# Nanobody design against the Aurantimonas coralicida head decoration protein

Target, the head decoration protein of Aurantimonas coralicida: MAIDSNLYTIPGLKAEKDLSSHQFKAMELSGAFQVDLPDSAADIVVGILQNKPAAAGRAAEVRQFGITKWKAGATITVGARVGTTSAGLAVVKTANNDWFNGIALSAGDNGEIVEVLLTGGGYFGT

Starting nanobody, numbered sequentially along the chain: QVQLQESGGGLVQAGGSLRLSCAASGTISSIIDEGWYRQAPGKERELVAGISSDGGTYYADSVKGRFTISRDNAKNTVYLQMNSLKPEDTAVYYCAVITAARGRRRFAELYWGQGTQVTVSS

Folding the sequences together gives this model.
Amino acid sequence: MAIDSNLYTIPGLKAEKDLSSHQFKAMELSGAFQVDLPDSAADIVVGILQNKPAAAGRAAEVRQFGITKWKAGATITVGARVGTTSAGLAVVKTANNDWFNGIALSAGDNGEIVEVLLTGGGYFGT
Amino acid sequence: QVQLQESGGGLVQAGGSLRLSCAASGTISSIIDEGWYRQAPGKERELVAGISSDGGTYYADSVKGRFTISRDNAKNTVYLQMNSLKPEDTAVYYCAVITAARGRRRFAELYWGQGTQVTVSS
């Protein structure tokens, strides 16, 4: 029996470029089974980068569900609904109709790693 | 909900060719990437070729120059043309698609076909 740490990832994803400095940032699909940082807030997020692929074509491990480390782009408080910036950083989402990707399980300031429960998405409503 | 139906596998001599087909049905407007994976006995499933909705393509190094992925949008069908087949290409080949909603950030979903056997004899 193999231990499959990729139960919550899409197999075969590849880095578009050197992403080794972007561990724990949100990733978008940027080509056929290829990922890069988001280039806008409207991009389709595939998950949070878990490894450090050092060149184009290297394997990218991207977690879609469960608890993940995520680099903060602003102050994050425990219990906050969090989503991504265009740089792939976690930020609190509070506006109506904002899409958020998870719930913060730890707190942190800009540039720190926080732990987030990825919920598969949701909208801030009513 | 995307359903995938593969065809075109079989037994072929080394150096021969096969064309695999994957017809997609259901909520196909949400498909953003389509691809072919393969799995040999005792090995992990690996991505062989992919095509994005904007026409960008990917090929594993082991198949570059021999395999060609293409798409017929009118038929919602993706093809894998496999030329110059080698015994090492023997595997079950799976069609796969990645879906996502547009306009808001969402996580992608992966759907699989049932697989088609390709056997390359020496």

All structures and binding outcomes here are computed predictions, untested by experiment.

## 1. Asp33→Arg + Ile98→Val + Arg105→Lys

The predicted binding call for these swaps is a loss against the starting design. In that design, Asp33 in CDR1 packs against target Phe33 and hydrogen-bonds to its backbone. In CDR3, Ile98 fills a hydrophobic patch of target Ile10, Leu29 and Phe33, while Arg105 touches target Thr84 and makes a backbone hydrogen bond to target Trp99.

The variant has no reliable pose. Charge reversal at 33 or a shorter side chain at 98 could be responsible, but the swaps cannot be separated. The start remains the running best.

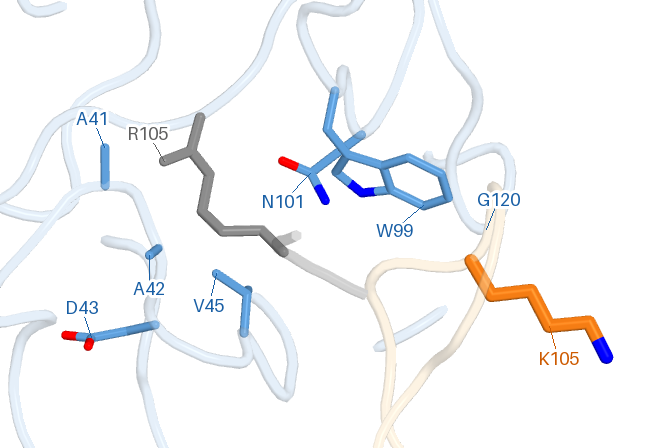
Arg105→Lys overlaid on the earlier pose near target Val45, Trp99 and Asn101, with the old side chain gray, the new one orange and target residues blue. Dashes in these pictures mark polar contacts in a single prediction; a bond that most other predictions lack is treated as absent in the text.

## 2. Tyr58→Arg + Arg105→Glu + Arg106→Glu

There is reason to expect that this combination makes binding weaker. Tyr58 in CDR2 lies against target Lys14, where arginine would bring like charges together. Arg106 pairs its backbone with target Val45 and rests on target Trp99, and the glutamates reverse the charge at both 105 and 106 near target Asp43. Repulsion is plausible, though the model finds no dependable placement to confirm it. The swaps are dropped.

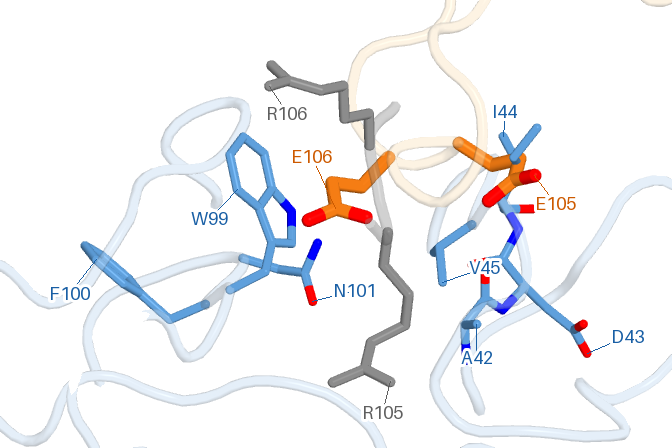
Arg105→Glu and Arg106→Glu overlaid on the earlier pose near target Asp43, Val45 and Trp99.

## 3. Gly50→Trp + Arg104→Trp + Arg106→Pro

Judged against the running best, this variant is predicted to bind less well. Gly50 in CDR2 only grazes target Ala32 and Phe33, and may leave no room for an indole ring. Arg104 hydrogen-bonds to the backbone of target Asn97. Proline at 106 lacks an amide hydrogen and could upset the backbone pairing with target Val45. With the pose uncertain, these remain possibilities, and the start stands.

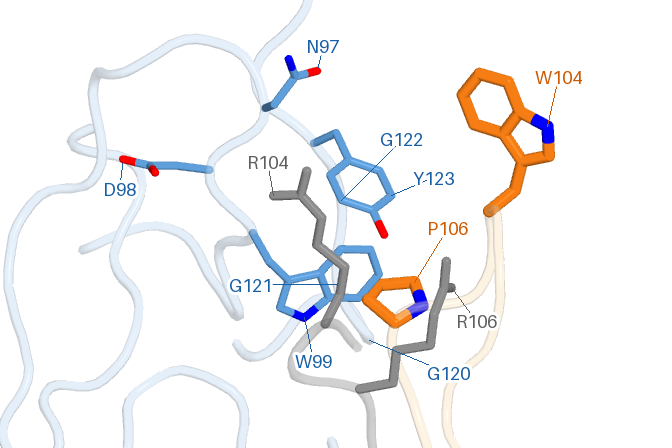
Arg106→Pro and Arg104→Trp overlaid on the earlier pose near target Asn97, Trp99 and Gly120.

## 4. Gly35→Pro

The modelled effect of Gly35→Pro on binding is a reduction. Gly35, at the end of CDR1, makes only glancing contact with target Phe33, and the proline variant cannot be placed with confidence. The glycine may leave space for that aromatic ring, and proline could also distort the nanobody's strand. Glycine stays.

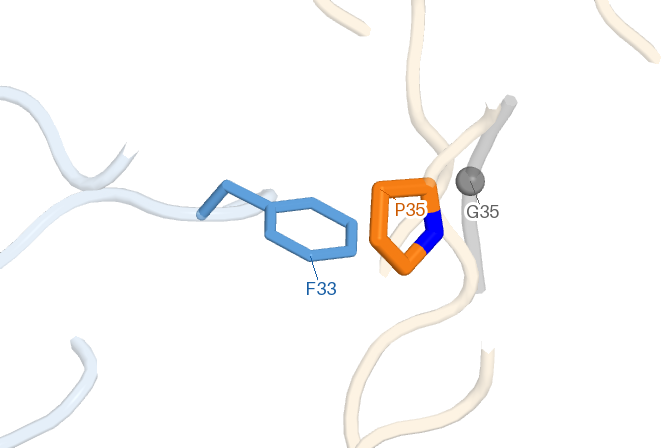
Gly35→Pro overlaid on the earlier pose beside target Phe33.

## 5. Asp33→Thr

Bottom line on Asp33→Thr: improved predicted binding. Threonine gives up the aspartate's hydrogen bond to the backbone of target Phe33, but keeps the packing there and adds target Ala32. A small, neutral side chain with a methyl group probably suits this nonpolar surface better than a carboxylate does. The pose also shifts, so the gain may not be purely local. This variant becomes the running best.

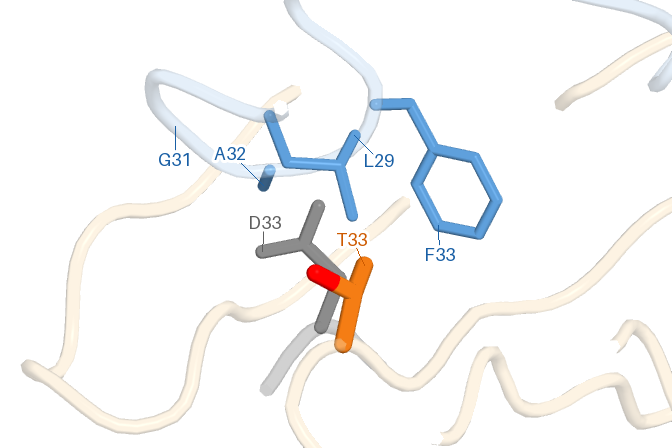
Asp33→Thr with target Leu29, Gly31, Ala32 and Phe33.

## 6. Gly35→Asp

The computed binding call for Gly35→Asp is a large loss. Where glycine just brushes target Phe33, aspartate introduces both bulk and charge, and no trustworthy pose results. Since proline also fares poorly, the simplest inference is that this position needs to stay very small. The Thr33 design remains the running best.

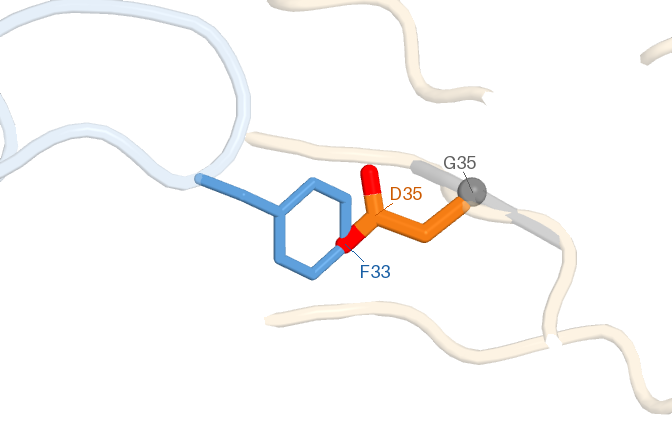
Gly35→Asp overlaid on the earlier pose beside target Phe33.

## 7. Arg106→His

There is reason to expect that Arg106→His makes binding neither stronger nor weaker. In the shifted pose, Arg106 lies against target Ile44 and Trp99; histidine keeps only Trp99. Elsewhere in CDR3, Arg102 gains contact with target Trp99 and Phe107 with target Gln64, which may offset the loss. The swap is not adopted.

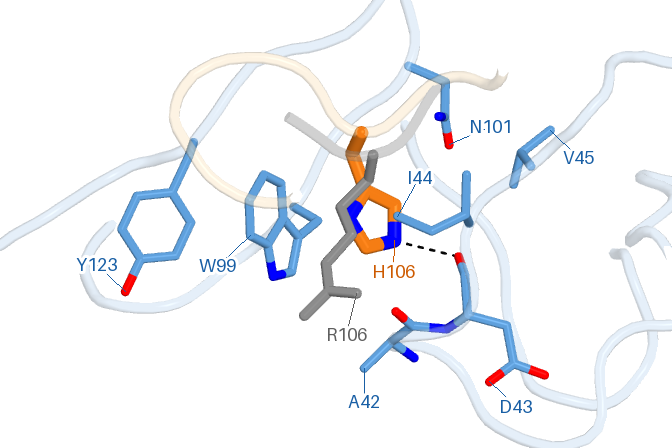
Arg106→His with target Ala42, Ile44, Val45 and Trp99.

## 8. Arg105→Pro + Arg106→His + Phe107→Trp

Judged against the running best, this trio confers improved predicted binding. Pro105 settles against target Trp99, which Arg105 only skims in the shifted pose. His106 leaves target Ile44, packs against target Ala42 and Trp99, and hydrogen-bonds to the Ala42 backbone, while its own backbone pairs with target Val45. Phe107 contacts target Phe65, Gly120 and Gly121, whereas Trp107 spreads across target Val45, Gly47, Gln64, Asn101, Leu118 and Gly120.

Nearby, Arg104 picks up target Gly120 and Gly121. Ile32 gains target Ile44 as Ala100 loses it, and Thr33 loses target Ala32.

A broad indole plausibly suits a surface where glycines leave room, and proline may steady the loop. His106 alone is neutral, so the gain probably needs at least one of its partners, though neither is isolated. All three are carried forward.

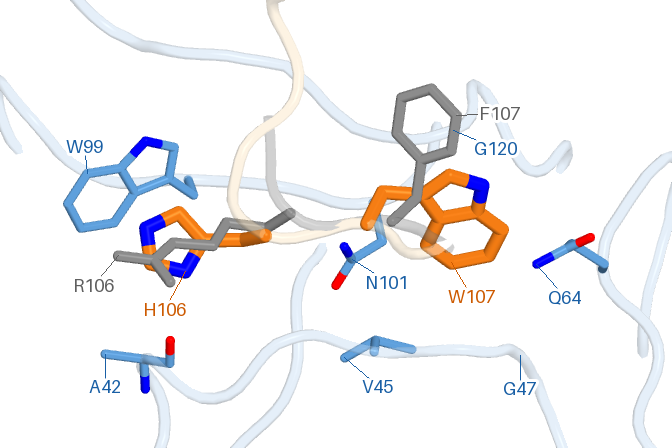
Phe107→Trp and Arg106→His with target Ala42, Val45, Gly47, Gln64, Trp99, Asn101 and Gly120.

## 9. Ile32→Leu + Asp54→Ser + Ala100→Pro

The predicted effect of these swaps on binding is an improvement. Leu32 in CDR1 covers target Leu29 and Ile44, as isoleucine does. Pro100 in CDR3 sits against target Ile44, which alanine hardly reaches. Position 54 in CDR2 has no stable target contact with either residue. Further along CDR3, Glu109 gains target Phe65 and Leu110 gains target Pro11, while Ala108 loses target Val46.

Closer hydrophobic packing and a stiffer loop are a reasonable explanation, but no single swap can take the credit. This variant becomes the running best.

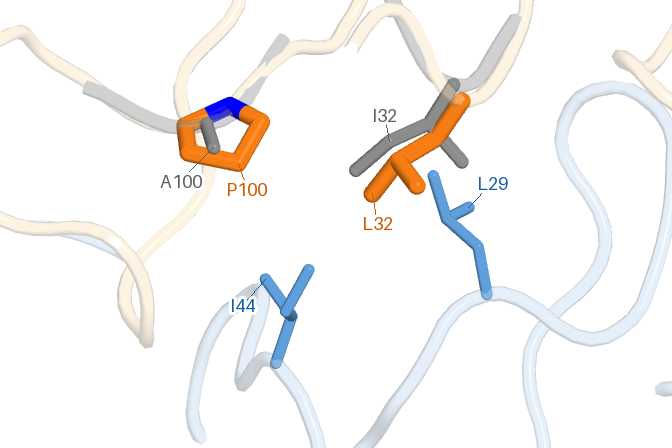
Ile32→Leu and Ala100→Pro with target Leu29 and Ile44.

## 10. Ile98→Ala

Bottom line on Ile98→Ala: much poorer predicted binding. Isoleucine spans target Ile10, Leu29 and Phe33, while alanine retains only a faint contact with Leu29. Glu109 and Leu110 also lose their hold on target Phe65 and Pro11, although Ala108 regains target Val46. Shortening the side chain probably leaves a hydrophobic cavity, a reading consistent with the loss in the earlier variant containing Val98. Ile98 stays.

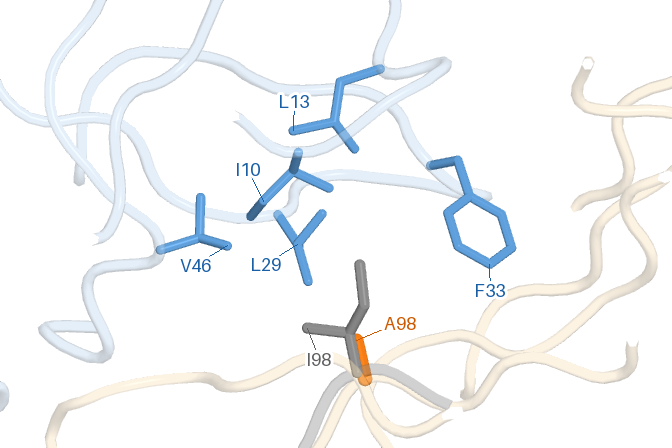
Ile98→Ala with target Ile10, Leu13, Leu29, Phe33 and Val46.

## 11. Gly50→Val + Ser52→Thr + Pro100→Met

The modelled binding call for this set is a large loss. In the running best, Gly50 lies just within reach of target Ala32 and Phe33, Ser52 fits against target Gly31 and Ala32, and Pro100 meets target Ile44. The variant yields no credible pose. Two β-branched side chains may crowd CDR2 against the target loop, which would fit the earlier loss involving Trp50, but removing the proline could also matter. None is kept.

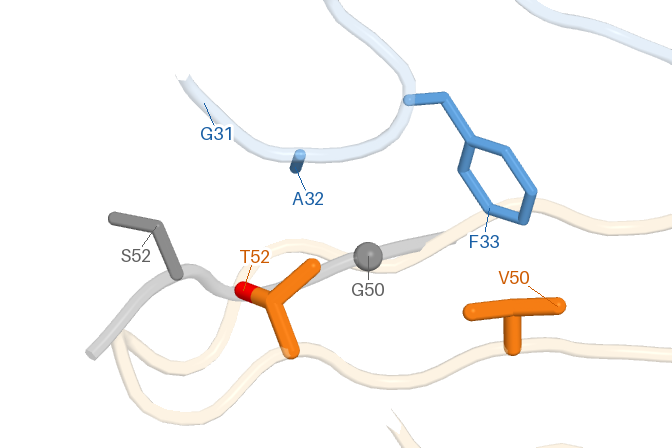
Ser52→Thr and Gly50→Val overlaid on the earlier pose near target Gly31, Ala32 and Phe33.

## 12. Arg104→Leu + Pro105→Arg + Ala108→Ser

There is reason to expect that these swaps weaken binding. Arg104 packs against target Gly120 and Gly121 and hydrogen-bonds to their backbones; leucine cannot make those side-chain bonds and merely grazes target Trp99. Arg105 contacts Trp99, as proline does. Ser108 preserves alanine's backbone bonds to target Val45 and Gln64, adding a side-chain bond to Gln64 and contact with target Val46.

His106 also gains a backbone bond to target Asn101, but Leu32, Glu109 and Leu110 lose target Ile44, Phe65 and Pro11, respectively. The new hydrogen bonds apparently do not repay these losses, and the running best is unchanged.

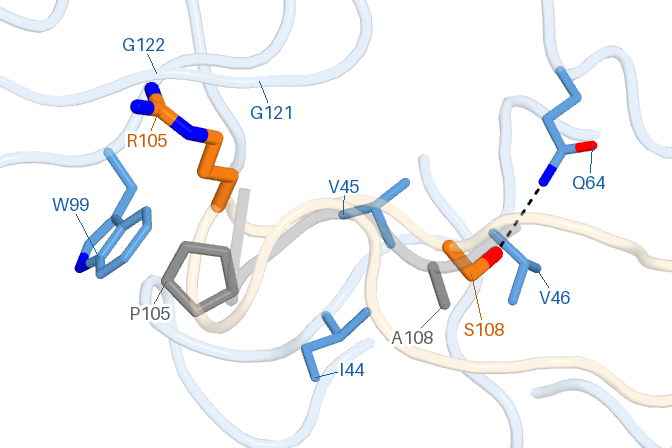
Ala108→Ser and Pro105→Arg with target Val45, Val46, Gln64 and Trp99.

## 13. Ile51→Phe + Pro100→Trp + Gly103→Ser

Judged against the running best, this variant confers diminished predicted binding. Position 51 in CDR2 stays marginal to target Ala32, Trp100 meets target Ile44 just as proline does, and position 103 in CDR3 still has no lasting contact. Thr33 gains target Leu29 and a hydrogen bond to the backbone of target Phe33, Ala108 gains target Val46, and Leu110 loses target Pro11.

These contacts do not explain the decline well; altered loop shape or packing within the nanobody may be involved. The swaps are set aside.

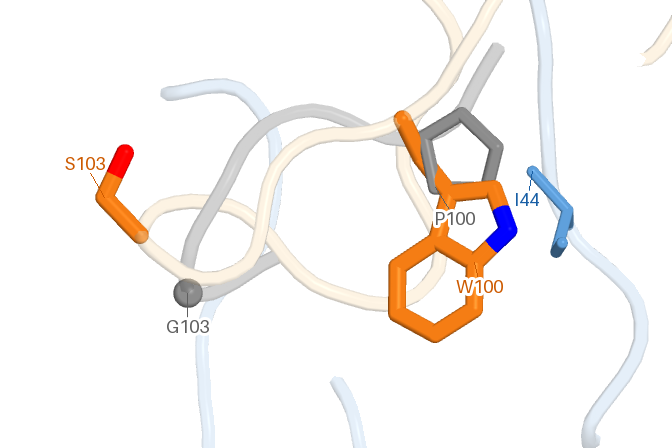
Pro100→Trp and Gly103→Ser with target Ile44.

## 14. Leu32→Met + Pro105→Leu + Trp107→Tyr

The computed effect of this combination on binding is a reduction. Met32 keeps target Leu29 but loses Ile44. Leu105 has only light contact with target Trp99, Gly120 and Gly121, in place of proline's packing against Trp99. Tyr107 retains target Val45, Gln64 and Gly120, adds Phe65 and bonds to the Gln64 backbone, but gives up target Gly47, Asn101, Leu118 and Gly121.

His106 trades a hydrogen bond to target Trp99 for one to the backbone of target Asp43, and Glu109 and Leu110 again lose target Phe65 and Pro11. Thinner packing at several sites is the likely cost. The running best holds.

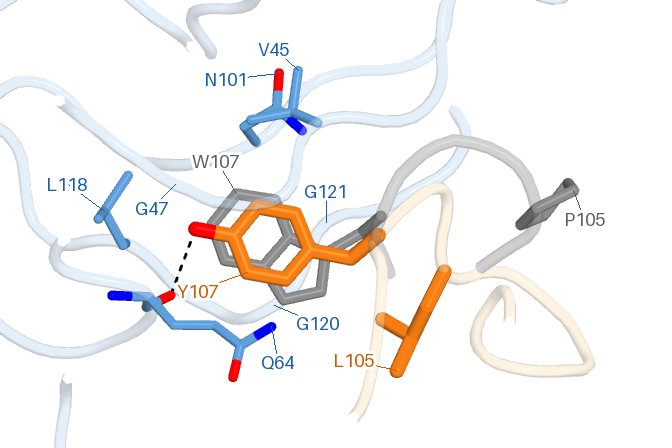
Trp107→Tyr and Pro105→Leu with target Val45, Gly47, Gln64, Asn101, Leu118, Gly120 and Gly121.

## 15. Tyr58→Phe

Bottom line on Tyr58→Phe: predicted binding is essentially unaffected. Both rings lie against target Lys14, suggesting that the aromatic face makes the contact and the hydroxyl adds little. Tyr58 is retained.

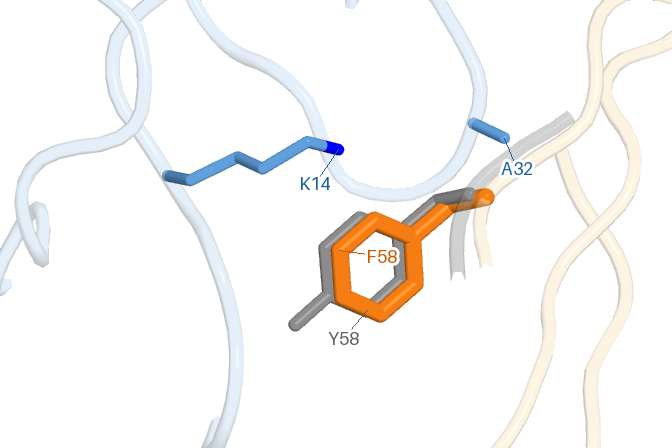
Tyr58→Phe with target Lys14 and Ala32.

## The final design and what the target wants

The best design overall is variant 9, carrying Ile32→Leu + Asp33→Thr + Asp54→Ser + Ala100→Pro + Arg105→Pro + Arg106→His + Phe107→Trp. It is predicted to bind far better than the start, with a confidently modelled interface.

Final sequence: QVQLQESGGGLVQAGGSLRLSCAASGTISSILTEGWYRQAPGKERELVAGISSSGGTYYADSVKGRFTISRDNAKNTVYLQMNSLKPEDTAVYYCAVITPARGRPHWAELYWGQGTQVTVSS

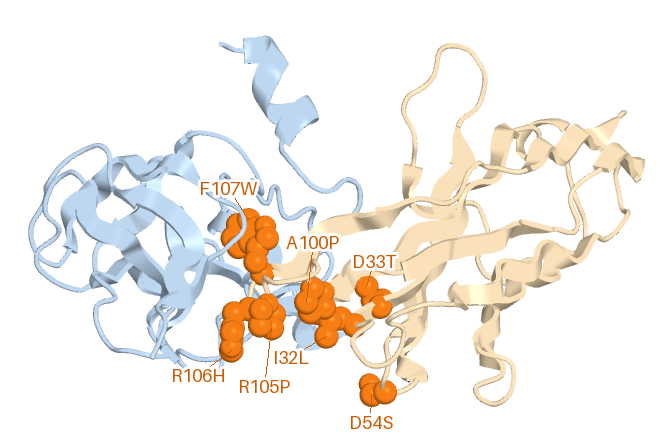
The whole final complex, with the target pale blue, the binder pale orange and side chains that differ from the start shown as orange spheres.

The predictions favor hydrophobic cover for target Ile10, Leu29, Phe33 and Ile44. Binder Ile98 has the clearest support from a single swap, and a small neutral Thr33 is preferred to aspartate. Leu32 and Pro100 complete this patch. Framework Tyr37, Leu47 and Trp112 contact the neighboring surface of target Pro11, Gly12 and Phe33, though they are never varied, and either aromatic tested at 58 serves against target Lys14.

In CDR3, the favored arrangement has a broad aromatic at 107, Pro105 and His106 against target Trp99, and backbone pairing from 106 and 108 to target Val45. Arg104 supplies hydrogen bonds to the backbones of target Gly120 and Gly121. Support for most of these choices comes from grouped swaps, so they are best kept as a set.

The models argue against shrinking Ile98 or replacing Gly35, and more tentatively against bulk at 50 and 52, acidic residues at 105 and 106, and removing either CDR3 proline. Extra hydrogen bonds alone do not appear to make up for lost packing on this surface.